# A nanobody interface with COG1872

A proline in a loop beside a run of strands marks the site examined here on COG1872, a protein from a hydrothermal vent metagenome. All effects were drawn from computer-predicted structures assessed at the interface, and none was measured.

Target sequence: MQREKSSHSDSPTKNYLSPAPDKAGIYLKVILQPGASKEMIVGPYQGSLKVKVNSRPVEGAANKNLVALISKSMHVAKSSIVIKQGKTSRSKVLLIKGITMNEADKYIDAVIAKSNR

Starting nanobody: QVQLQESGGGTVQPGGSLKLSCSAAPEPGWNILDMGWFRQAPGQEREFVAGIFWDDGETYYADSVKGRFTISRDNAMNAVYLQMNSVKAEDTAVYYCAAILWSRTGDIITIRQYWGQGTQVTVSS

Predicted complex (target, then binder):
Amino acid sequence: MQREKSSHSDSPTKNYLSPAPDKAGIYLKVILQPGASKEMIVGPYQGSLKVKVNSRPVEGAANKNLVALISKSMHVAKSSIVIKQGKTSRSKVLLIKGITMNEADKYIDAVIAKSNR
Amino acid sequence: QVQLQESGGGTVQPGGSLKLSCSAAPEPGWNILDMGWFRQAPGQEREFVAGIFWDDGETYYADSVKGRFTISRDNAMNAVYLQMNSVKAEDTAVYYCAAILWSRTGDIITIRQYWGQGTQVTVSS
């Protein structure tokens, strides 16, 4: 259940996560950094989660690689991840089914902490 | 950044039916990600009832209403409907339309949730 706060309220520190209602999952905002030799979740960037990929963002390969990386990082099946917006854009909205806000927050924090070592 | 207009509330007998409607008028540059219904009885927390994803029309429901309520949409009118069948006393509540919208400026995406003013549904024998 989403907390009722304000029609315009977003958390500044976790703006890349938004709950879908009830058990439907979560929305994740992603911005791709293309041309990277290593694919990884980098961290928060301007309200999105920055992700390095080795393909251009407009390519189907980049979308498949992004889904595979998120699937691994958040411990969900690839089929639970749907690109809802921005299939051909650097900035994308993903729906991730079968995960709660708290689980997503925990897994992303863990991945970011590991990357910063 | 969206106006939500609910209608269709009223009094209904147990076992009866009622249909709620909600239309959205997003401001330019804002798009619907999903829409749905929540409800709140006196002294209770607001609880989810039903939702629909705007891109593909996939629906989802709270366990308490599965098989009795049906959510549907009209894309052209930016509207959602909640068909309430076989209503029970515990369905008495204020029903709120909810919408999750998104907007893009350059590479920056914003996602926000909005609520309607609510419409009363009363199930009385």

Numbering is sequential along each chain, without an antibody scheme. Edited residues belong to the binder, and the residues they touch belong to the target. Each trial was compared with the reference, the best design up to that point.

At the start, CDR1, CDR2 and the framework gathered around target Pro21 and Tyr27. Acidic CDR2 residues paired with target Lys84 and Lys97, while CDR3 lay against the strands carrying target Lys29 and Val93.

## The strand face and its edges

Trial 1 combined Leu33Gly, Tyr60Lys and Ile109Val. Leu33 had rested on Tyr27, and Tyr60 on Pro21 and Ala24. Ile109 had made a backbone hydrogen bond to Lys29 and packed against Lys29, Ser91, Lys92 and Val93. With these edits, predicted affinity fell sharply. No reliable pose emerged, possibly because nonpolar contact was reduced in several places at once.

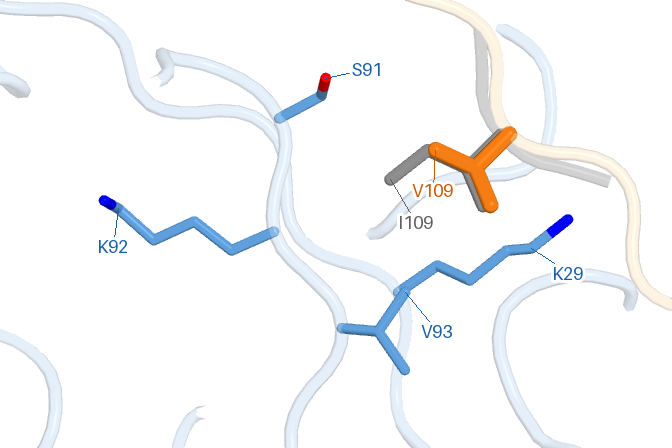
Ile109Val overlaid on the reference pose near target Lys29, Ser91, Lys92 and Val93, with the old side chain gray, the new one orange and target residues blue. The close-ups each come from a single predicted structure, whose polar contacts are dashed; some don't hold up in repeat predictions, and the text doesn't count them.

Trial 2 introduced Ile111Thr and Arg112Leu. Ile111 had lain against Lys29 and Val93, whereas Arg112 only grazed His8. Against the reference, modelled binding was much weaker, and the binder's placement was uncertain. Threonine's hydroxyl may have been a poor match for the nonpolar surface of valine and the lysine stem.

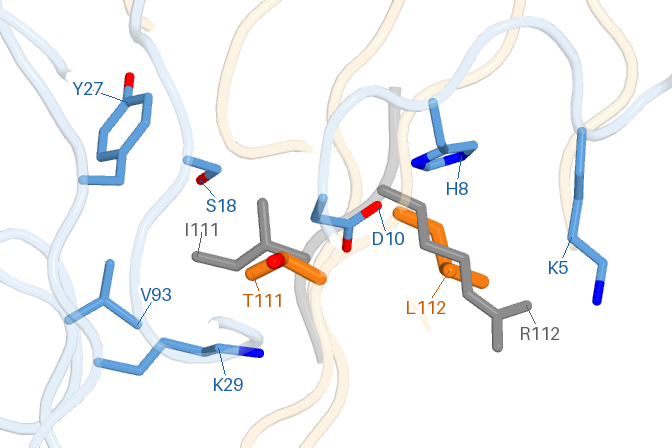
Ile111Thr and Arg112Leu near target His8, Lys29 and Val93.

Trial 3 comprised Phe53Tyr, Ile108Thr and Gln113Phe. Phe53 had contacted Tyr27 and Leu95, while Ile108 brushed Gln46 and Gln113 brushed Gln2. The computed comparison came out far worse. Without a dependable pose, the contacts offered no explanation.

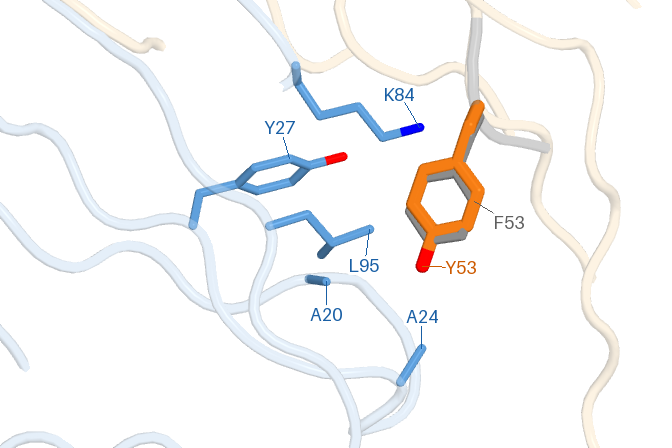
Phe53Tyr near target Tyr27, Lys84 and Leu95.

## Around target Tyr27

In trial 4, the binder was altered by Leu33Trp, Phe53Gln, Thr110Asp and Gln113Ser. Leu33 and Phe53 had both met Tyr27, while Thr110 and Gln113 skimmed Lys29 and Gln2, respectively. The predicted grip was greatly loosened, and no convincing complex formed. Added bulk at 33 and a polar amide at 53 may have disrupted packing around the target's ring.

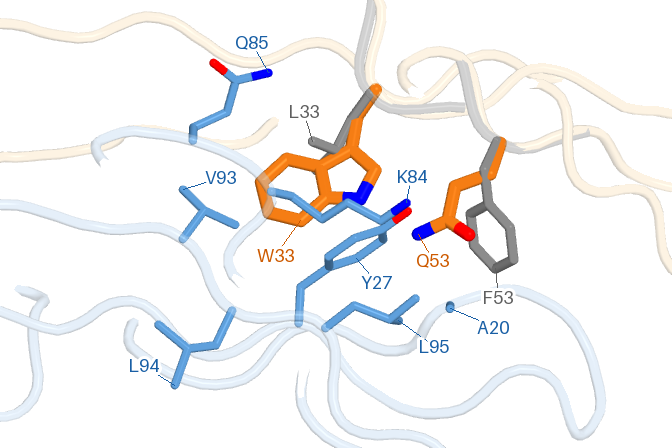
Leu33Trp and Phe53Gln overlaid on the reference pose near target Tyr27 and Leu95.

Trial 5 joined Asp34Arg, Phe53Tyr, Trp102Phe and Tyr114Lys. Asp34 had touched Pro21 and hydrogen-bonded to Tyr27, Phe53 had met Tyr27 and Leu95, and Trp102 had covered Gln85. Tyr114 had no steady partner. What followed was a steep drop in expected binding, with the pose unresolved. Arginine may have been too long for the space beside Pro21.

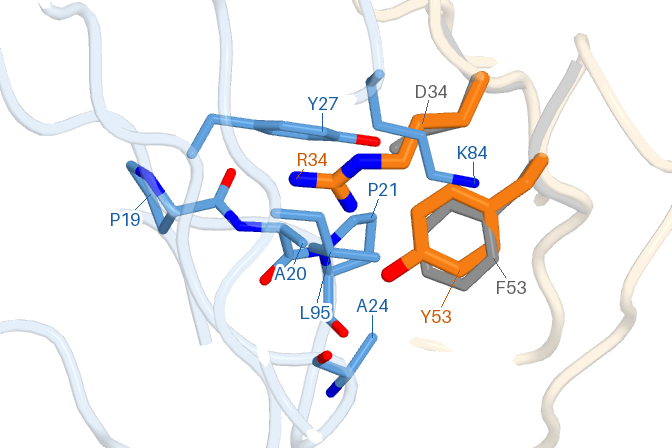
Phe53Tyr and Asp34Arg overlaid on the reference pose near target Pro21, Tyr27 and Leu95.

Trial 6 made Phe53Leu, Arg104Gln and Tyr114His. Besides the Phe53 ring and the unengaged Tyr114, this replaced an arginine that hydrogen-bonded to Ser89 and Ser91, including the latter's backbone. With these edits, computed affinity fell heavily, leaving no trustworthy pose. Leucine offers less flat surface than phenylalanine, and glutamine less reach than arginine, so either could have contributed.

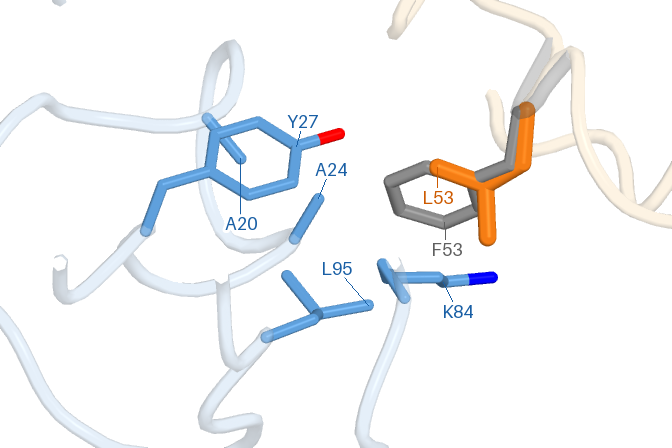
Phe53Leu overlaid on the reference pose near target Tyr27 and Leu95.

Trial 7 paired Leu33Tyr with Asp56Gly. Leu33 had leaned on Tyr27, and Asp56 had formed a salt bridge with Lys84. Relative to the reference, predicted binding was far weaker, and the binder found no settled position. Glycine could not supply the charge pair, and tyrosine may have crowded the target's ring.

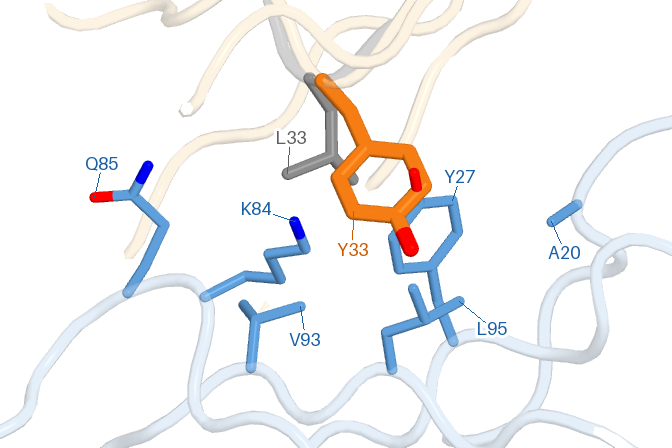
Leu33Tyr overlaid on the reference pose near target Tyr27 and Lys84.

## The Arg90 and Pro21 loops

Trial 8 brought together Gly106Val, Asp107Ser and Tyr114Arg. Gly106 had grazed Ser91, Asp107 had touched Ile31 and formed a salt bridge with Arg90, and Tyr114 had lacked a lasting contact. The modelled result was much worse, with no credible pose. Serine lacked the charge to pair with Arg90, and valine may have strained a turn suited to glycine.

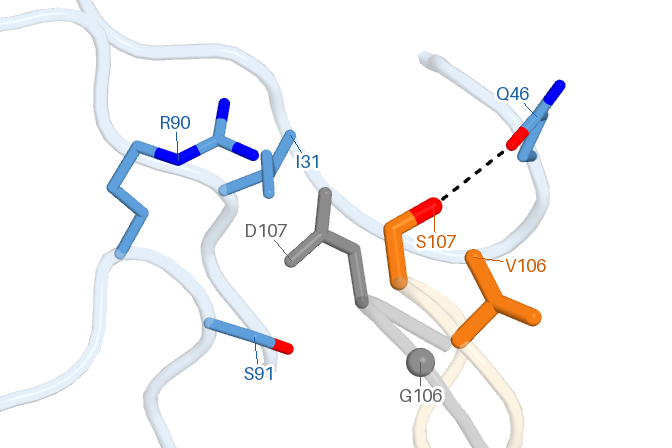
Asp107Ser and Gly106Val near target Ile31, Arg90 and Ser91.

In trial 9, the binder received Trp30Phe, Phe53Tyr, Tyr60Leu and Gln113Trp. Trp30 had no steady partner, Phe53 had met Tyr27 and Leu95, Tyr60 had covered Pro21 and Ala24, and Gln113 had brushed Gln2. The predicted grip tightened, and this design became the reference.

In a shifted pose, Trp113 lay across Pro19, Ala20 and Pro21 and hydrogen-bonded to the Pro19 backbone. Tyr53 retained Leu95, Leu60 merely skimmed Asp22, and Phe30 stayed unengaged. An indole can both stack on proline and donate a hydrogen bond, making Trp113 a plausible, though not isolated, source of the gain. Tyr53, also present in trials 3 and 5, was evidently acceptable in this setting.

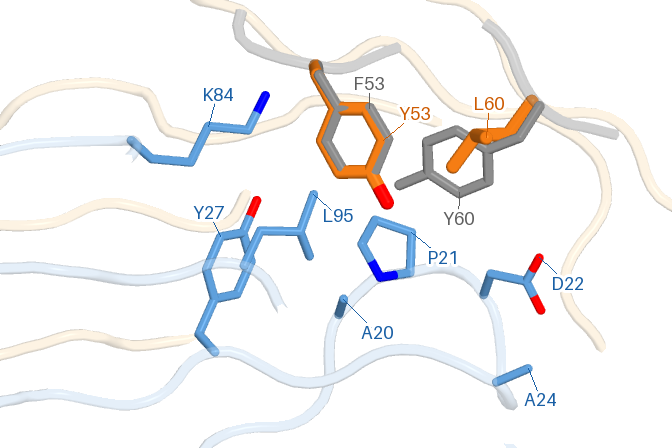
Phe53Tyr and Tyr60Leu near target Pro21, Asp22, Tyr27 and Leu95.

Trial 10 combined Asp34Ala and Ile108Val. Asp34 had contacted Pro21 and Tyr27, hydrogen-bonding to the latter, while Ile108 had grazed Gln46. Predicted binding went up, and both edits were carried forward. Ala34 kept only Pro21, Val108 still grazed Gln46, and binder Tyr53 gained contact with Pro21. Not having to bury a carboxylate may have offset the lost bond, but the two edits were not separated.

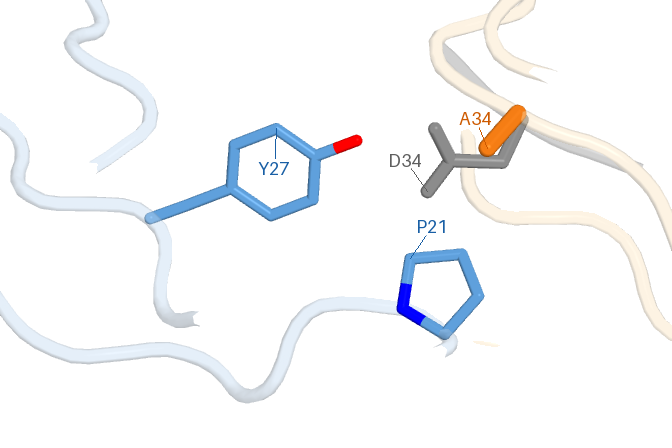
Asp34Ala near target Pro21 and Tyr27.

## Between Pro21 and Leu95

Trial 11 introduced Leu33Ile, Tyr53Met and Ile100Trp. Leu33 had touched Tyr27; Tyr53 had spanned Pro21, Lys84 and Leu95; and Ile100 had met Ala20, Pro21 and Tyr27. With these edits, expected affinity fell sharply, and no reliable pose remained. All the replacements were hydrophobic, suggesting that shape mattered here as well.

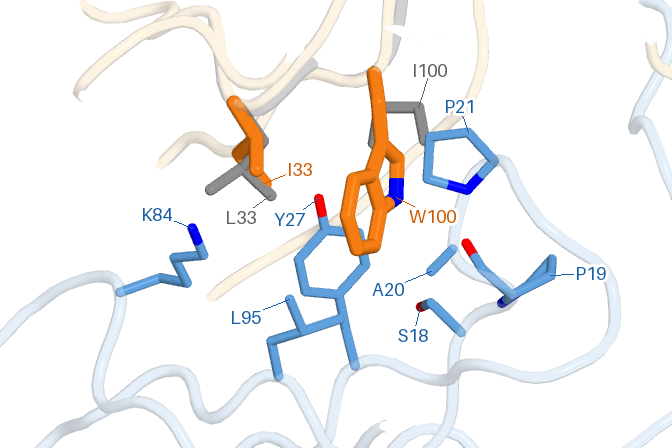
Ile100Trp and Leu33Ile overlaid on the reference pose near target Ala20, Pro21 and Tyr27.

Trial 12 comprised Ala34Tyr, Tyr53Pro and Val108Arg. Ala34 had rested on Pro21, Tyr53 on Pro21, Lys84 and Leu95, and Val108 lightly on Gln46. Against the reference, computed binding was much weaker, and the placement was doubtful. Proline may have distorted the CDR2 backbone, while tyrosine may have overfilled position 34.

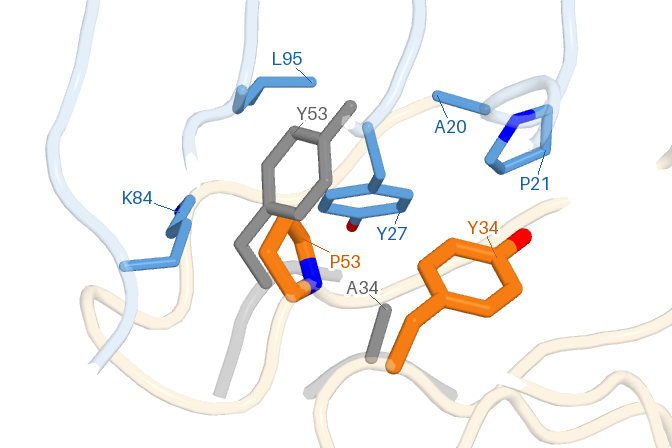
Tyr53Pro and Ala34Tyr near target Pro21, Tyr27 and Leu95.

Trial 13 restored two starting residues through Leu60Tyr and Val108Ile. Leu60 had skimmed Pro21 and Asp22, and Val108 had skimmed Gln46. The predicted comparison came out worse, and the reference was kept. Tyr60 formed a hydrogen bond to Lys97, and Ile108 still brushed Gln46, so the contacts did not account for the decline.

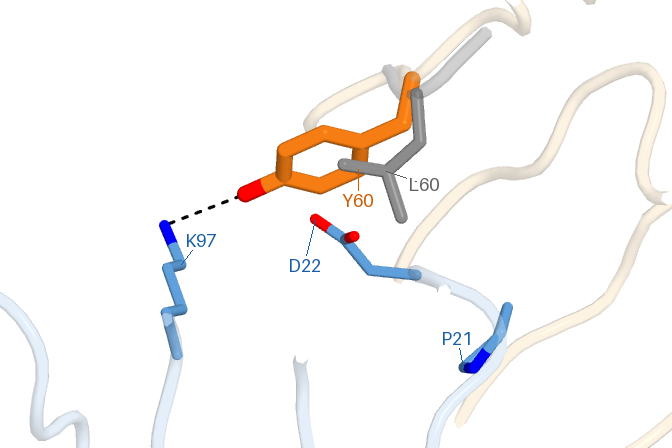
Leu60Tyr near target Pro21, Asp22 and Lys97.

## The Lys29 and Val93 strands and their flanks

In trial 14, the binder was changed by Leu33Gly and Asp107His. Leu33 had packed against Tyr27, while Asp107 had touched Ile31, paired with Arg90 and made a backbone hydrogen bond to Ser91. The modelled grip loosened greatly. His107 kept Ile31 and Ser91 but lost the salt bridge, and Gly33 made no steady contact. Binder Trp102 gained Tyr27 and Lys84, while binder Ala34 left Pro21. The rearrangement apparently could not replace the missing packing and charge pair.

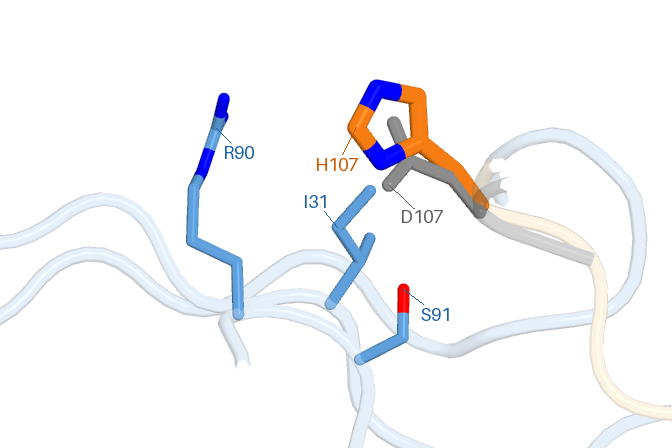
Asp107His near target Ile31, Arg90 and Ser91.

Trial 15 joined Leu33Tyr, Ile111Val and Tyr114Thr. Leu33 had met Tyr27, Ile111 had reached Ser18, Tyr27, Lys29 and Val93, and Tyr114 had no regular partner. What resulted was a large fall in predicted binding, without a dependable pose. Tyr33 again accompanied a loss, although the shorter valine may also have left a gap over the strands.

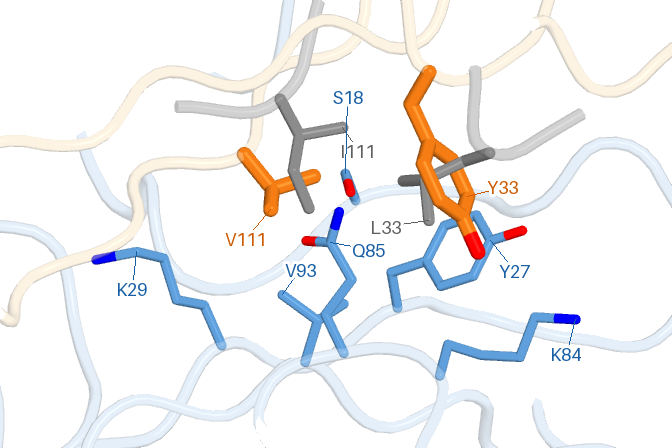
Ile111Val and Leu33Tyr near target Tyr27, Lys29 and Val93.

Trial 16 made Tyr53Asn, Asp55Met, Ile109Asn and Thr110Asp. Tyr53 had contacted Pro21, Lys84 and Leu95, and Asp55 had formed a salt bridge with Lys84. Ile109 had lain along Lys29 and Ser91 to Val93, with Thr110 grazing Lys29. With these edits, computed affinity dropped steeply, and the pose was unresolved. Polar amides replacing two packing residues, together with the lost charge, were plausible causes.

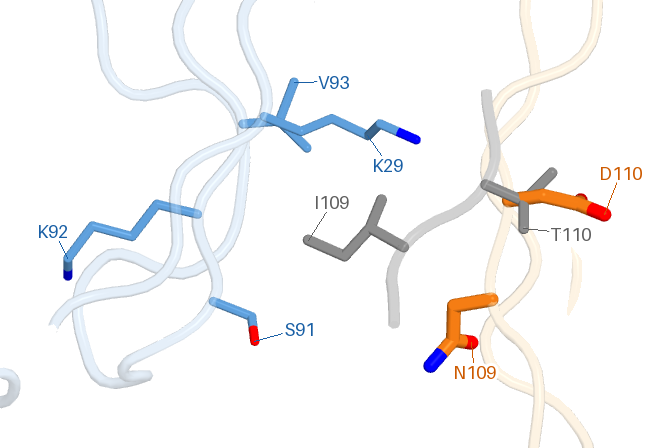
Ile109Asn and Thr110Asp overlaid on the reference pose near target Lys29, Ser91, Lys92 and Val93.

## The Pro21 and Tyr27 patch

Trial 17 paired Tyr53Leu with Ile100Met. Tyr53 had bridged Pro21, Lys84 and Leu95, and Ile100 had touched Ala20, Pro21 and Tyr27. Relative to the reference, predicted binding was far weaker. The pose moved, leaving Leu53 with only Pro21 and Met100 with only Tyr27. Binder Leu60 gained Ala24, but binder Arg104 lost its bond to the Ser91 backbone and binder Trp113 lost Pro19. The replaced residues had probably helped to position those distant contacts.

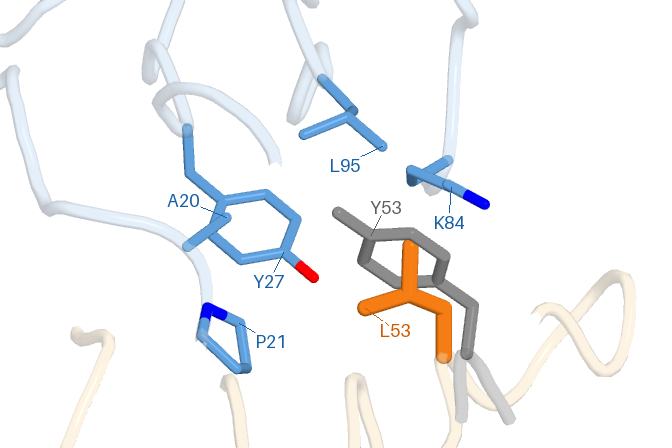
Tyr53Leu near target Pro21, Lys84 and Leu95.

Trial 18 combined Ala34Asp, Leu60Tyr and Thr105Arg. Ala34 had rested on Pro21, Leu60 had brushed Pro21 and Asp22, and Thr105 had no steady contact. The modelled result was better, and the edits were retained.

Asp34 kept Pro21 and regained the Tyr27 hydrogen bond, Tyr60 packed against Pro21 and Asp22, and Arg105 stayed unengaged. Binder Leu33 gained Val93 and binder Phe38 gained Pro21, while binder Tyr53 left Pro21 and binder Ile111 left Tyr27. Fuller coverage of the proline loop may have helped. Given trials 10 and 13, however, the effects at 34 and 60 seemed to depend on the accompanying edits.

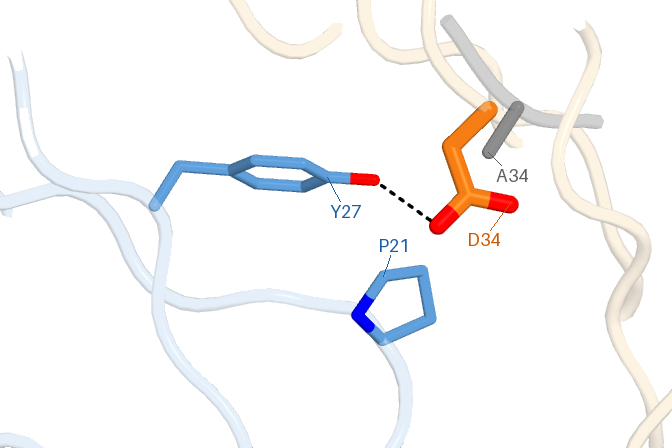
Ala34Asp near target Pro21 and Tyr27.

## The interface as a whole

The best design came from trial 18 and differed from the start by Trp30Phe, Phe53Tyr, Thr105Arg, Ile108Val and Gln113Trp. Its predicted binding was far stronger, and its interface was modelled with confidence.

Final nanobody: QVQLQESGGGTVQPGGSLKLSCSAAPEPGFNILDMGWFRQAPGQEREFVAGIYWDDGETYYADSVKGRFTISRDNAMNAVYLQMNSVKAEDTAVYYCAAILWSRRGDVITIRWYWGQGTQVTVSS

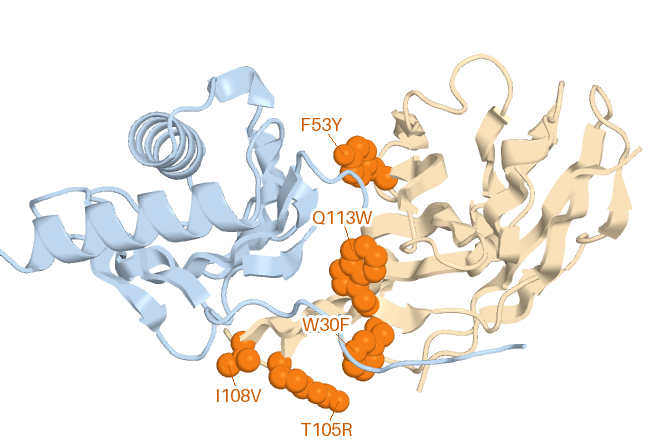
The final complex, with the target pale blue, the binder pale orange and side chains differing from the start as orange spheres.

No edit was tested alone, so these preferences are inferences. The predictions favored enclosing target Pro21 with binder Phe38, Phe48, Ile100 and Trp113, the last also bonding to the target Pro19 backbone. They favored leucine at binder position 33 against Tyr27, an aromatic ring at 53 against Leu95, and isoleucines at 109 and 111 over Lys29 and Val93. Position 34 accepted aspartate or alanine, and position 60 tyrosine or leucine, depending on context.

Around this core, the favored designs kept binder Asp55 and Asp56 facing Lys84, Glu58 facing Lys97 and Asp107 facing Arg90, with binder Trp102 on Gln85 and Arg104 bonding to Ser91. The predictions disfavored combinations that removed those salt bridges, put bulky residues at 34 or 100, replaced Leu33 or the ring at 53, or made 109 and 111 smaller or polar.